Q: Let's work through a nanobody and its target, starting from these two sequences, with residues numbered sequentially along each chain.
Target, a 6-carboxy-5,6,7,8-tetrahydropterin synthase from Planctomycetota: MLVVVYQLSVKTSFSAAHALVLSGKREQVHGHDWHLTVLVEGAVLDEDGLLCDFHALESLVDRIVAPFRNADLNAAEAFSGRNPSAENVVEFIGRALVLELPAEIRLARISVTEAPGCVAHWIPDHADERIIP
Starting nanobody: QVQLVESGGGLVQAGGSLRLSCAASGYTDSISIMGWYRQAPGKERELVAGISSIFDRTYYADSVKGRFTISRDNAKNTVYLQMNSLKPEDTAVYYCAAQRFSSTSPSYWGQGTQVTVSS

Folding the sequences together gives this model.
Amino acid sequence: MLVVVYQLSVKTSFSAAHALVLSGKREQVHGHDWHLTVLVEGAVLDEDGLLCDFHALESLVDRIVAPFRNADLNAAEAFSGRNPSAENVVEFIGRALVLELPAEIRLARISVTEAPGCVAHWIPDHADERIIP
Amino acid sequence: QVQLVESGGGLVQAGGSLRLSCAASGYTDSISIMGWYRQAPGKERELVAGISSIFDRTYYADSVKGRFTISRDNAKNTVYLQMNSLKPEDTAVYYCAAQRFSSTSPSYWGQGTQVTVSS
């Protein structure tokens, strides 16, 4: 398999609160600064030598996380019926990215840092990619 | 908060073409994907085509690939579905739909427009 891969990353952060339900008990709501790293990759550059426009990628990420900024994630539509754990948060953002990225570009990994030294990663399985409902 | 208005449906002979339009108004910055669904009598509503808001990624049902083309005019907040080589099985009510970035399914629907393809 021949793969010549360029990778681009963008980082952003957002402040959001959550409370997890653990063993049937809801924890007290607490806030975090969430640090997001999006890693995309592809083999084909455009005629200007770009894999993709960083501004467009940043805009996409910003629009996906906008509902979470300064919000209680337990009240967010995205986490209805699920704990807004770091794993569920990073997976939601990752799946939204996969739907929007150009076909020539794949999401390699997305990572969220909830606290120093605590990082959740989501690595998509592109063989299992869904068509929008 | 977002309103969708379809137009362009009608009666056409098999092999003919139609162009559907869907104009969006309201708070459209929240919309990640706009597209078209259709529902024939006695069948479930199905995705026909969709287009994403930032990179214009397109999606098509297998049954319409090569015949239908979705496109967007950002200046008019309008999405188009060009339907060529129409078949009687394309007969359905076609609905414009829009999905927010915060959701995994469409949040807004148009009223629907009838497309009838006669043999």
């Amino acid at each position: 398999m021949l793969v010549v891969v360029y990778q681009l990353s963008v980082k952003t952060s957002f402040s959001a609160a959550h409370a997890l339900v653990l063993s049937g008990k809801r924890e007290q709501v607490h806030g975090h600064d969430w640090h997001l790293t999006v890693l995309v990759e592809g083999a084909v550059l455009d005629e200007d030598g770009l894999l993709c426009d960083f501004h467009a990628l940043e805009s996409l990420v910003d629009r996906i996380v906008a509902p979470f900024r300064n919000a209680d994630l337990n009240a967010a539509e995205a986490f209805s019926g699920r704990n807004p754990s770091a794993e569920n948060v990073v997976e939601f953002i990752g799946r939204a990215l996969v739907l929007e990225l150009p076909a020539e570009i794949r999401l390699a990994r997305i990572s969220v840092t909830e606290a120093p030294g605590c990082v959740a990663h989501w690595i998509p399985d592109h063989a299992d990619e869904r068509i929008i409902p | 908060q977002v309103q969708l208005v379809e137009s362009g449906g009608g009666l056409v002979q098999a092999g003919g073409s139609l162009r559907l339009s869907c104009a969006a108004s309201g708070y459209t910055d929240s919309i990640s994907i706009m597209g078209w669904y259709r529902q024939a009598p006695g069948k479930e509503r199905e995705l026909v085509a969709g287009i994403s808001s930032i990179f214009d990624r397109t999606y098509y049902a297998d049954s319409v690939k090569g015949r239908f083309t979705i496109s967007r005019d950002n200046a008019k907040n309008t999405v188009y579905l060009q339907m060529n080589s129409l078949k009687p099985e394309d007969t359905a009510v076609y609905y414009c739909a829009a999905q927010r970035f915060s959701s995994t399914s469409p949040s807004y629907w148009g009223q629907g427009t009838q497309v009838t393809v006669s043999s």
How does the starting design sit?

A: Every structure and outcome here is a structure model's prediction; no assay has measured any of this binding. In the model, the nanobody covers two helical stretches of the target, around Ala56 to Pro67 and Phe92 to Glu100, plus nearby loops. Binder Phe55, in CDR2, lies among target Ala56, Leu57, Leu60, Leu101 and Pro102, with Ile54 beside it. Binder Arg57 hydrogen-bonds to the target's backbone at Val98 and Leu101. In CDR3, binder Phe101 packs against target Leu60, Arg63, Ile64 and Glu100, while Arg100, Ser102 and Ser103 reach target Glu77. Binder Ile33 and Leu47 touch target Ile132.

Q: Would you expect Ser52→Lys, in CDR2, to loosen this binder's hold on the target?

A: Yes, the predicted hold loosens, and the starting design remains the best so far. Ser52 rests on target Glu100. Lys52 instead hydrogen-bonds to the backbone of target Leu99, but the pose shifts, and binder Ile33 and Phe55 lose contacts with target Leu99, Leu57 and Leu101. Probably the longer, charged side chain disturbs its greasy neighbours.

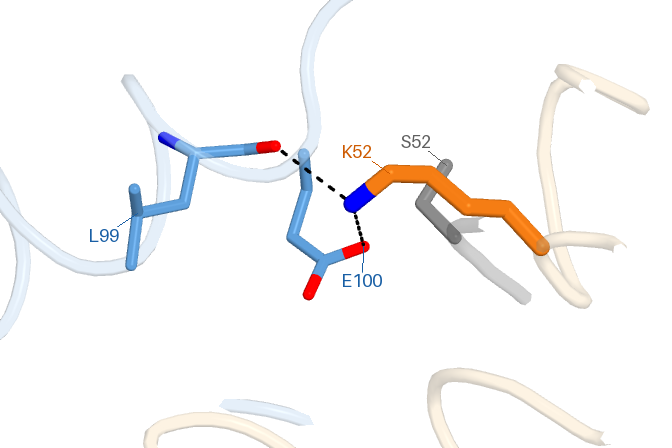
Ser52→Lys near target Leu99 and Glu100, with the old side chain gray, the new one orange and the target's residues blue. These views use one predicted model apiece and draw its polar contacts as dashes; the text goes by what most predictions agree on, which may be fewer bonds.

Q: Say we engineer Ser102→Thr into CDR3 of the binder. Gain, loss, or no real change in binding?

A: A predicted loss, so the variant is dropped. Ser102 packs against target Pro67 and hydrogen-bonds to target Glu77. Thr102 keeps the hydroxyl but adds a methyl group, and the model finds no placement it trusts. Perhaps there is little spare room here.

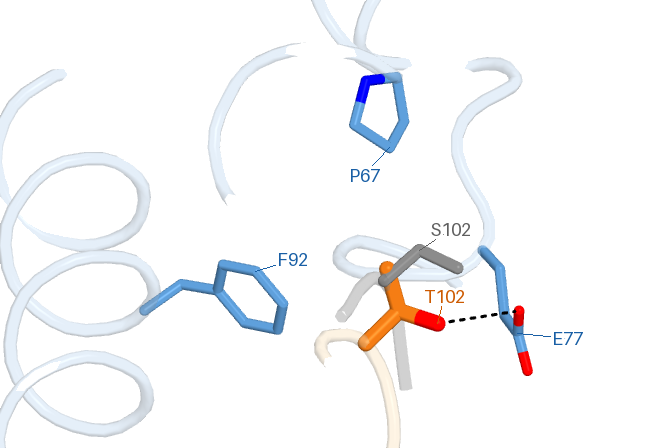
Ser102→Thr beside target Pro67, Glu77 and Phe92.

Q: Does Phe55→Tyr, in CDR2, hurt or help the binder's binding to the target?

A: It hurts, by a large predicted margin, and Phe55 stays. That ring sits among target Ala56, Leu57, Leu60, Leu101 and Pro102. Tyrosine differs only by a hydroxyl, yet the modelled pose becomes unreliable. A likely reason is that a polar group is costly in such greasy surroundings.

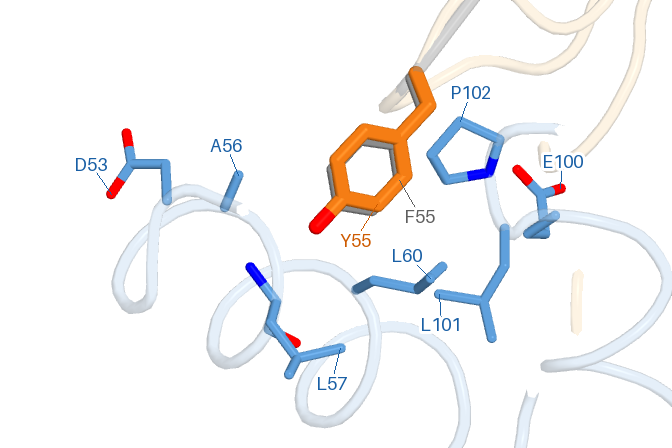
Phe55→Tyr among target Ala56, Leu57, Leu60, Leu101 and Pro102.

Q: How would Ser32→Pro + Arg57→Leu change the interaction with the target?

A: It would weaken it greatly, by prediction, and neither substitution is kept. Ser32, in CDR1, only grazes target Glu100, but the side chain of Arg57, in CDR2, hydrogen-bonds to the backbone of target Val98 and Leu101. Leucine cannot make those bonds, which may explain much of the loss, though the pair was never separated and its pose is uncertain.

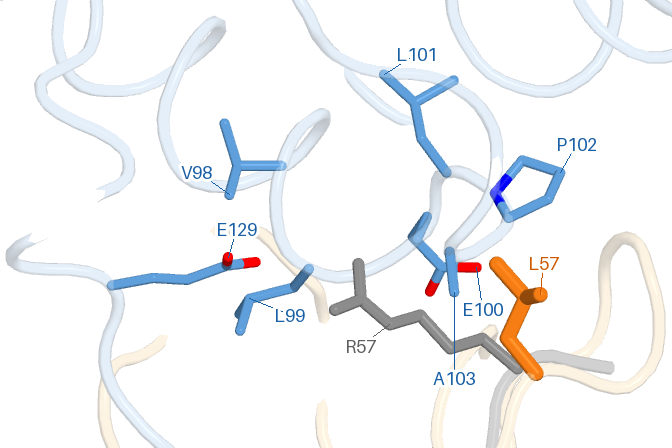
Arg57→Leu, laid onto the earlier design's pose, near target Val98, Leu101 and Pro102.

Q: How is the thermodynamic favourability of binding affected by Thr104→Leu, in CDR3?

A: It goes up, with a large predicted gain, and this variant becomes the best design so far. Thr104 makes only slight contact with target Phe92 and Pro133. Leu104 packs against target Phe92, Arg95 and Ala96. Ser102 and Ser103 lose their hydrogen bonds to target Glu77, so the new greasy contact presumably outweighs them.

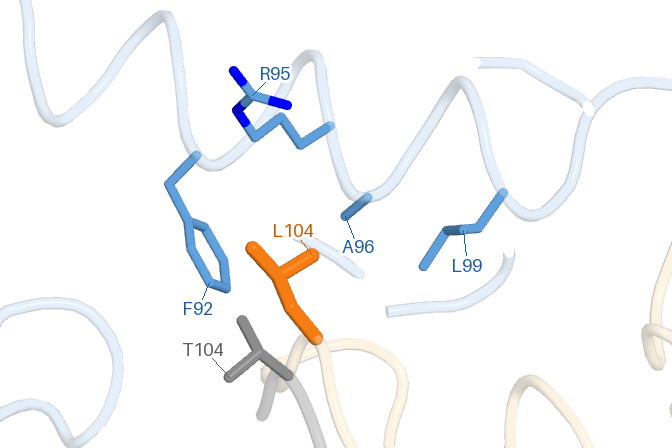
Thr104→Leu against target Phe92, Arg95 and Ala96.

Q: With Leu104 in place, what's the binding outcome of Phe55→Val?

A: A large predicted reduction, so Phe55 stays again. Valine is greasy too, but much smaller than the ring it replaces, and no dependable pose emerges. It probably cannot fill the space between target Ala56, Leu57, Leu60, Leu101 and Pro102.

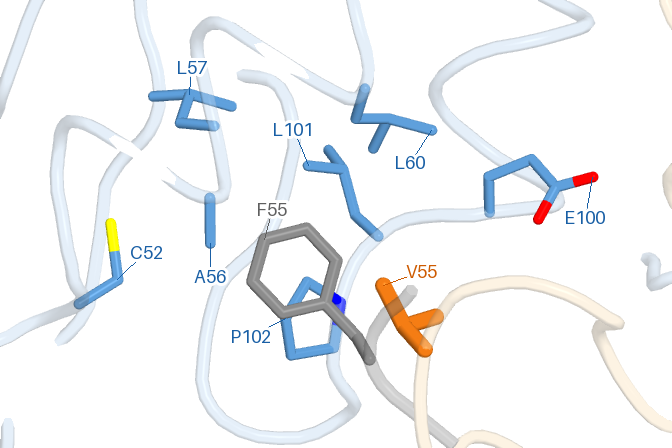
Phe55→Val near target Ala56, Leu57, Leu60, Leu101 and Pro102.

Q: Would you expect Ile54→Asn + Ser102→Arg + Leu104→Lys to loosen the binder's hold?

A: Yes, very substantially in the prediction, and none of the three is carried forward. Ile54 packs on target Ala56, Ser59 and Leu60, Ser102 on Pro67, and Leu104 on Phe92, Arg95 and Ala96. The variant puts polar or charged groups at all three places, a plausible cause of the loss. With no reliable pose, the blame can't be divided.

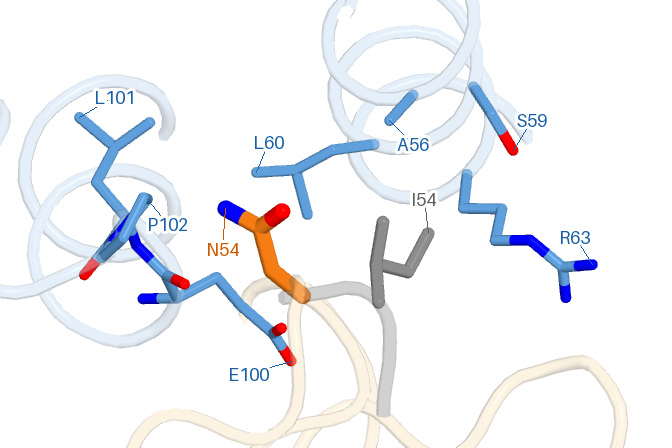
Ile54→Asn, laid onto the earlier design's pose, near target Ala56, Ser59 and Leu60.

Q: Say we engineer Ser52→Gly + Arg57→Lys, both in CDR2. Gain, loss, or no real change?

A: A predicted gain, and the pair joins Leu104 in the best design so far. Lys57 keeps the hydrogen bonds to the backbone of target Val98 and Leu101, and adds contact with target Glu100. Gly52 merely brushes Glu100, but neighbouring Ser53 and Ile54 now hydrogen-bond to it. Phe55 gives up target Leu57 and Leu60. Lysine's positive charge near Glu100 may help, but the two substitutions can't be credited separately.

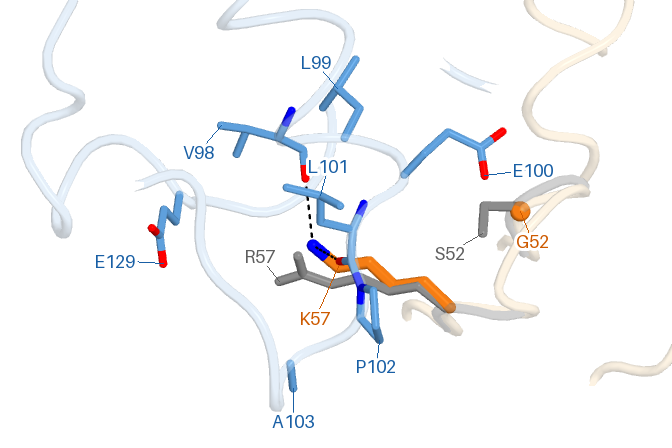
Arg57→Lys + Ser52→Gly near target Val98, Glu100, Leu101 and Pro102.

Q: Does Ser102→Leu hurt or help binding?

A: It hurts badly, according to the model, and Ser102 is retained. Leu102 trades target Pro67 for Ile64 and Phe68. Elsewhere, binder Asp29 gains a salt bridge with target Arg63, while Ser53 and Ile54 lose hydrogen bonds to target Glu100. Those losses may contribute, but the contacts don't fully account for so large a drop.

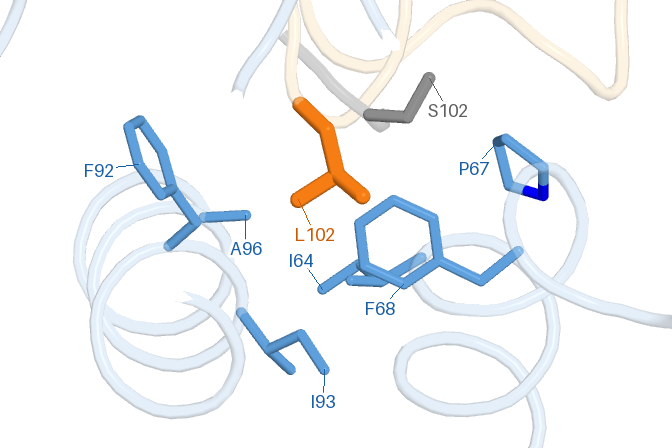
Ser102→Leu near target Ile64, Pro67 and Phe68.

Q: How would Asp29→Tyr + Ile33→Tyr, in CDR1, with Ser103→Arg, in CDR3, change the interaction?

A: It would weaken it greatly, the prediction says, and the best design so far stands. Asp29's backbone hydrogen-bonds to target Arg63, Ile33 packs on target Leu99 and Ile132, and Ser103 lies loosely near target Glu77, Phe92 and Leu99. All three replacements are much bulkier, so crowding is a fair guess. No trustworthy pose shows which one matters most.

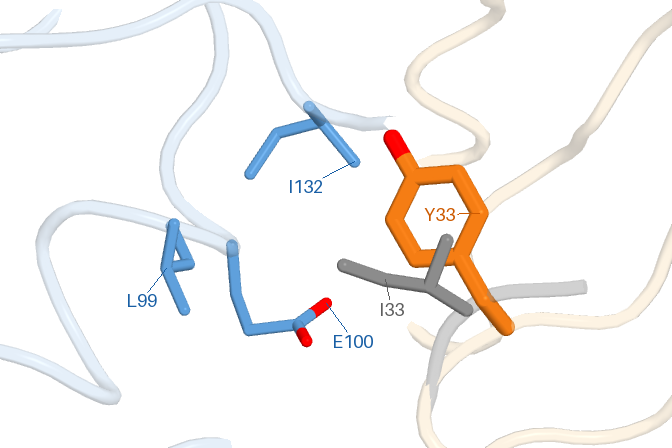
Ile33→Tyr near target Leu99, Glu100 and Ile132.

Q: How is the favourability of binding affected by Ser103→Thr + Leu104→Val, both in CDR3?

A: It goes down, with a large predicted loss, and both are discarded. Val104 only skims target Phe92 and Pro133, where Leu104 had packed on Phe92, Arg95 and Ala96. Thr103 gains contact with target Glu77, and Ser102 regains a hydrogen bond there. Valine's shorter side chain probably costs more than these return, though the two changes came together.

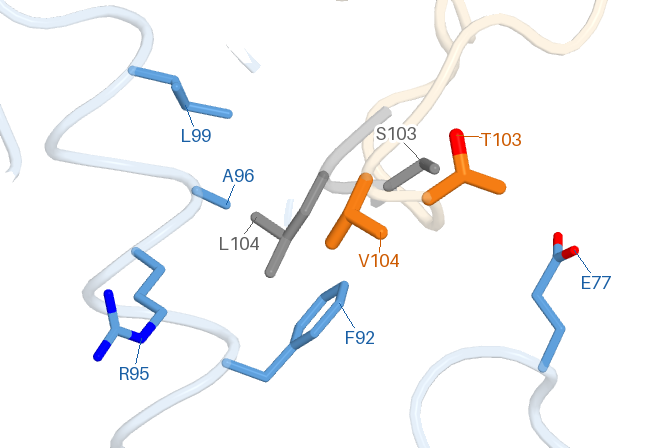
Leu104→Val + Ser103→Thr near target Glu77, Phe92, Arg95 and Ala96.

Q: What's the binding outcome of Gly52→Tyr + Ile54→Leu, in CDR2?

A: A large predicted reduction, so Gly52 and Ile54 remain. Gly52 barely meets target Glu100, whereas Ile54 packs on target Ala56, Leu60 and Glu100. Leucine is as greasy as isoleucine, so the big ring at 52 is perhaps the likelier problem, but the pose is unclear and the pair is untested apart.

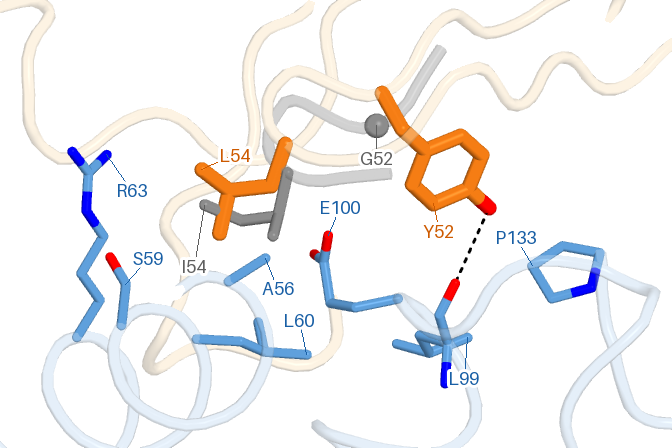
Ile54→Leu + Gly52→Tyr near target Ala56, Leu60, Leu99 and Glu100.

Q: Would you expect Gln99→Lys, in CDR3, to loosen the hold?

A: No, the predicted hold is essentially unchanged, and the variant is not carried forward. Gln99 lightly touches target Leu99 and Ile132, while Lys99 packs more firmly on Leu99. Against that, binder Ser53 loses a hydrogen bond to target Glu100 and Lys57 its contact with Pro102. Gains and losses seem to cancel.

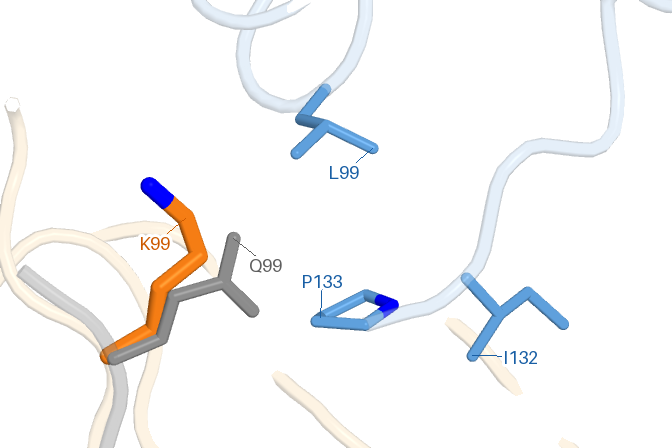
Gln99→Lys near target Leu99, Ile132 and Pro133.

Q: Say we engineer Ile33→Phe + Lys57→Met + Leu104→Phe into the binder. Gain, loss, or no real change?

A: A large predicted loss, and all three are rejected. Ile33 packs on target Leu99 and Ile132, Lys57 hydrogen-bonds to the backbone of target Val98 and Leu101, and Leu104 sits on Phe92, Arg95 and Ala96. Methionine cannot replace Lys57's hydrogen bonds, one probable cost. The phenylalanines' share is unknown, since the pose can't be relied on.

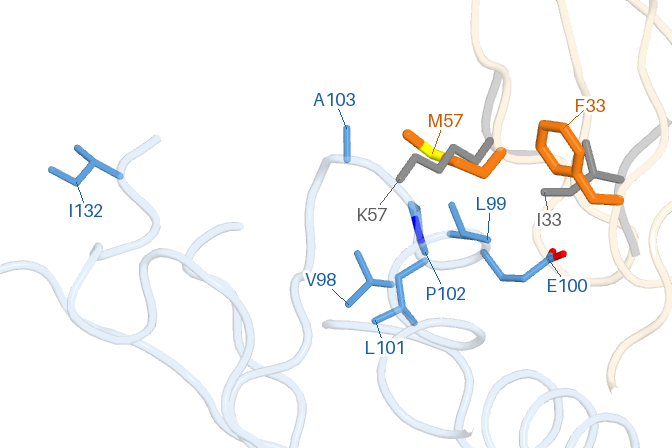
Lys57→Met + Ile33→Phe near target Val98, Leu99, Leu101 and Ile132.

Q: Does Gly52→Arg hurt or help binding?

A: It hurts severely in the prediction, and Gly52 is kept. Locally it looks attractive: Arg52 forms a salt bridge with target Glu100 and hydrogen-bonds to the backbone of Leu99. But the pose shifts, costing Ile33's contact with target Leu99 and backbone hydrogen bonds from Asp29 and Ser53. The long side chain likely wins its own contacts at its neighbours' expense.

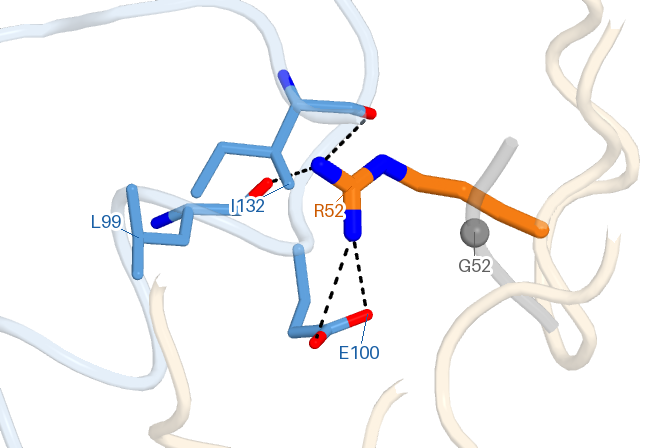
Gly52→Arg near target Leu99 and Glu100.

Q: How would Asp56→Gly, in CDR2, with Gln99→Lys + Phe101→Tyr, in CDR3, change the interaction?

A: It would strengthen it, by prediction, and all three enter the best design so far. Tyr101 still packs on target Arg63 and Ile64, and adds a hydrogen bond to Arg63, which its hydroxyl makes possible. Lys99 packs on target Leu99, and Ile33 gains Glu100 and Pro133. Position 56 has no steady target contact. Lys99 alone made no real difference earlier, but the gain still can't be pinned on one substitution.

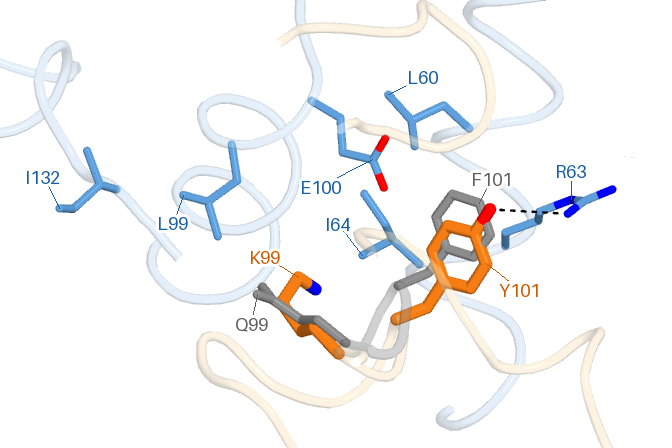
Phe101→Tyr + Gln99→Lys near target Arg63, Ile64 and Leu99.

Q: How is favourability affected by Thr58→Leu, in CDR2?

A: It is unaffected, as far as the model can tell, and Thr58 stays. Neither side chain steadily touches the target, which fits the result. Some hydrogen bonds to target Glu100 and Glu77 do rearrange, without a clear net effect.

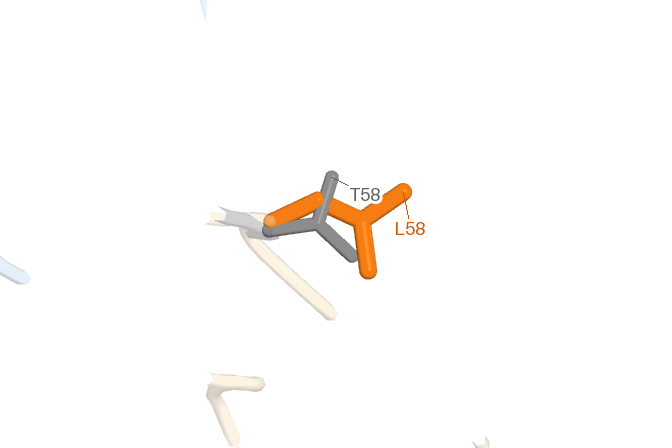
Thr58→Leu, with no target residue close enough to be drawn.

Q: What's the binding outcome of Ile54→Phe + Ser102→Asp?

A: A predicted reduction, so the best design so far is unchanged. Phe54 keeps target Ala56, Ser59 and Leu60 and adds Arg63. Asp102 still packs on Pro67 but loses the hydrogen bond to target Glu77. Two negative charges close together probably repel, though the substitutions weren't tested separately.

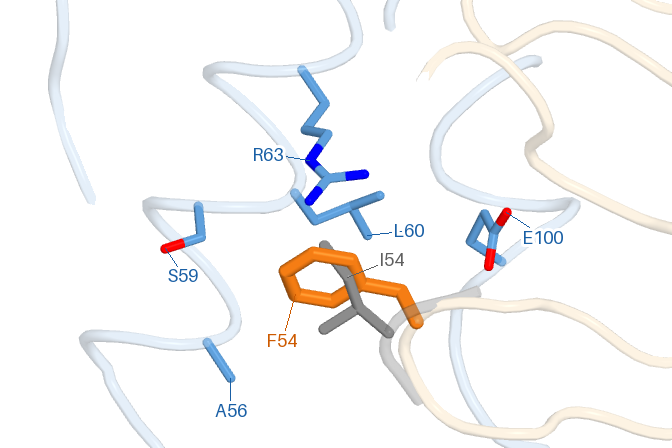
Ile54→Phe near target Ala56, Ser59, Leu60 and Arg63.

Q: Which design finishes as the best overall?

A: The one carrying Ser52→Gly, Asp56→Gly, Arg57→Lys, Gln99→Lys, Phe101→Tyr and Thr104→Leu, predicted to bind far better than the start.
Final nanobody: QVQLVESGGGLVQAGGSLRLSCAASGYTDSISIMGWYRQAPGKERELVAGIGSIFGKTYYADSVKGRFTISRDNAKNTVYLQMNSLKPEDTAVYYCAAKRYSSLSPSYWGQGTQVTVSS

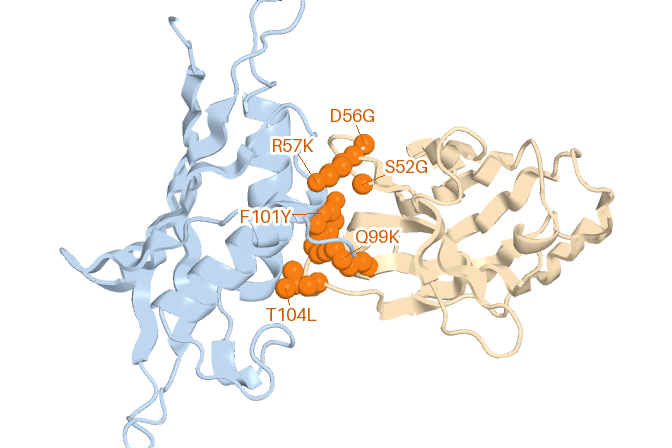
The whole final complex, with the target pale blue, the binder pale orange and the side chains that differ from the start as orange spheres.

Q: So what does this target want from a binder?

A: The predictions favor a greasy core with polar contacts around it. Binder position 55 needs phenylalanine: both tyrosine and valine fail there. Position 104 favors leucine, which reaches target Phe92, Arg95 and Ala96; threonine is weaker, and valine, lysine and phenylalanine fare badly, though only in combinations. Isoleucine remains the best choice seen at 33 and 54, again judged only from combined changes.

Position 57 appears to want a long, positively charged side chain that can hydrogen-bond to the target's backbone, since both variants with a greasy replacement lose. Position 102 favors a small serine near target Pro67 and Glu77; threonine and leucine each hurt. At 52, small is safer: lysine and arginine hurt alone despite new polar contacts. At 101, tyrosine can pack and hydrogen-bond to target Arg63, but its benefit isn't isolated.

What to avoid, then, is bulk at 52 or 102, polarity in the pocket around 55, and judging a substitution by its own new contacts while ignoring what its neighbours lose.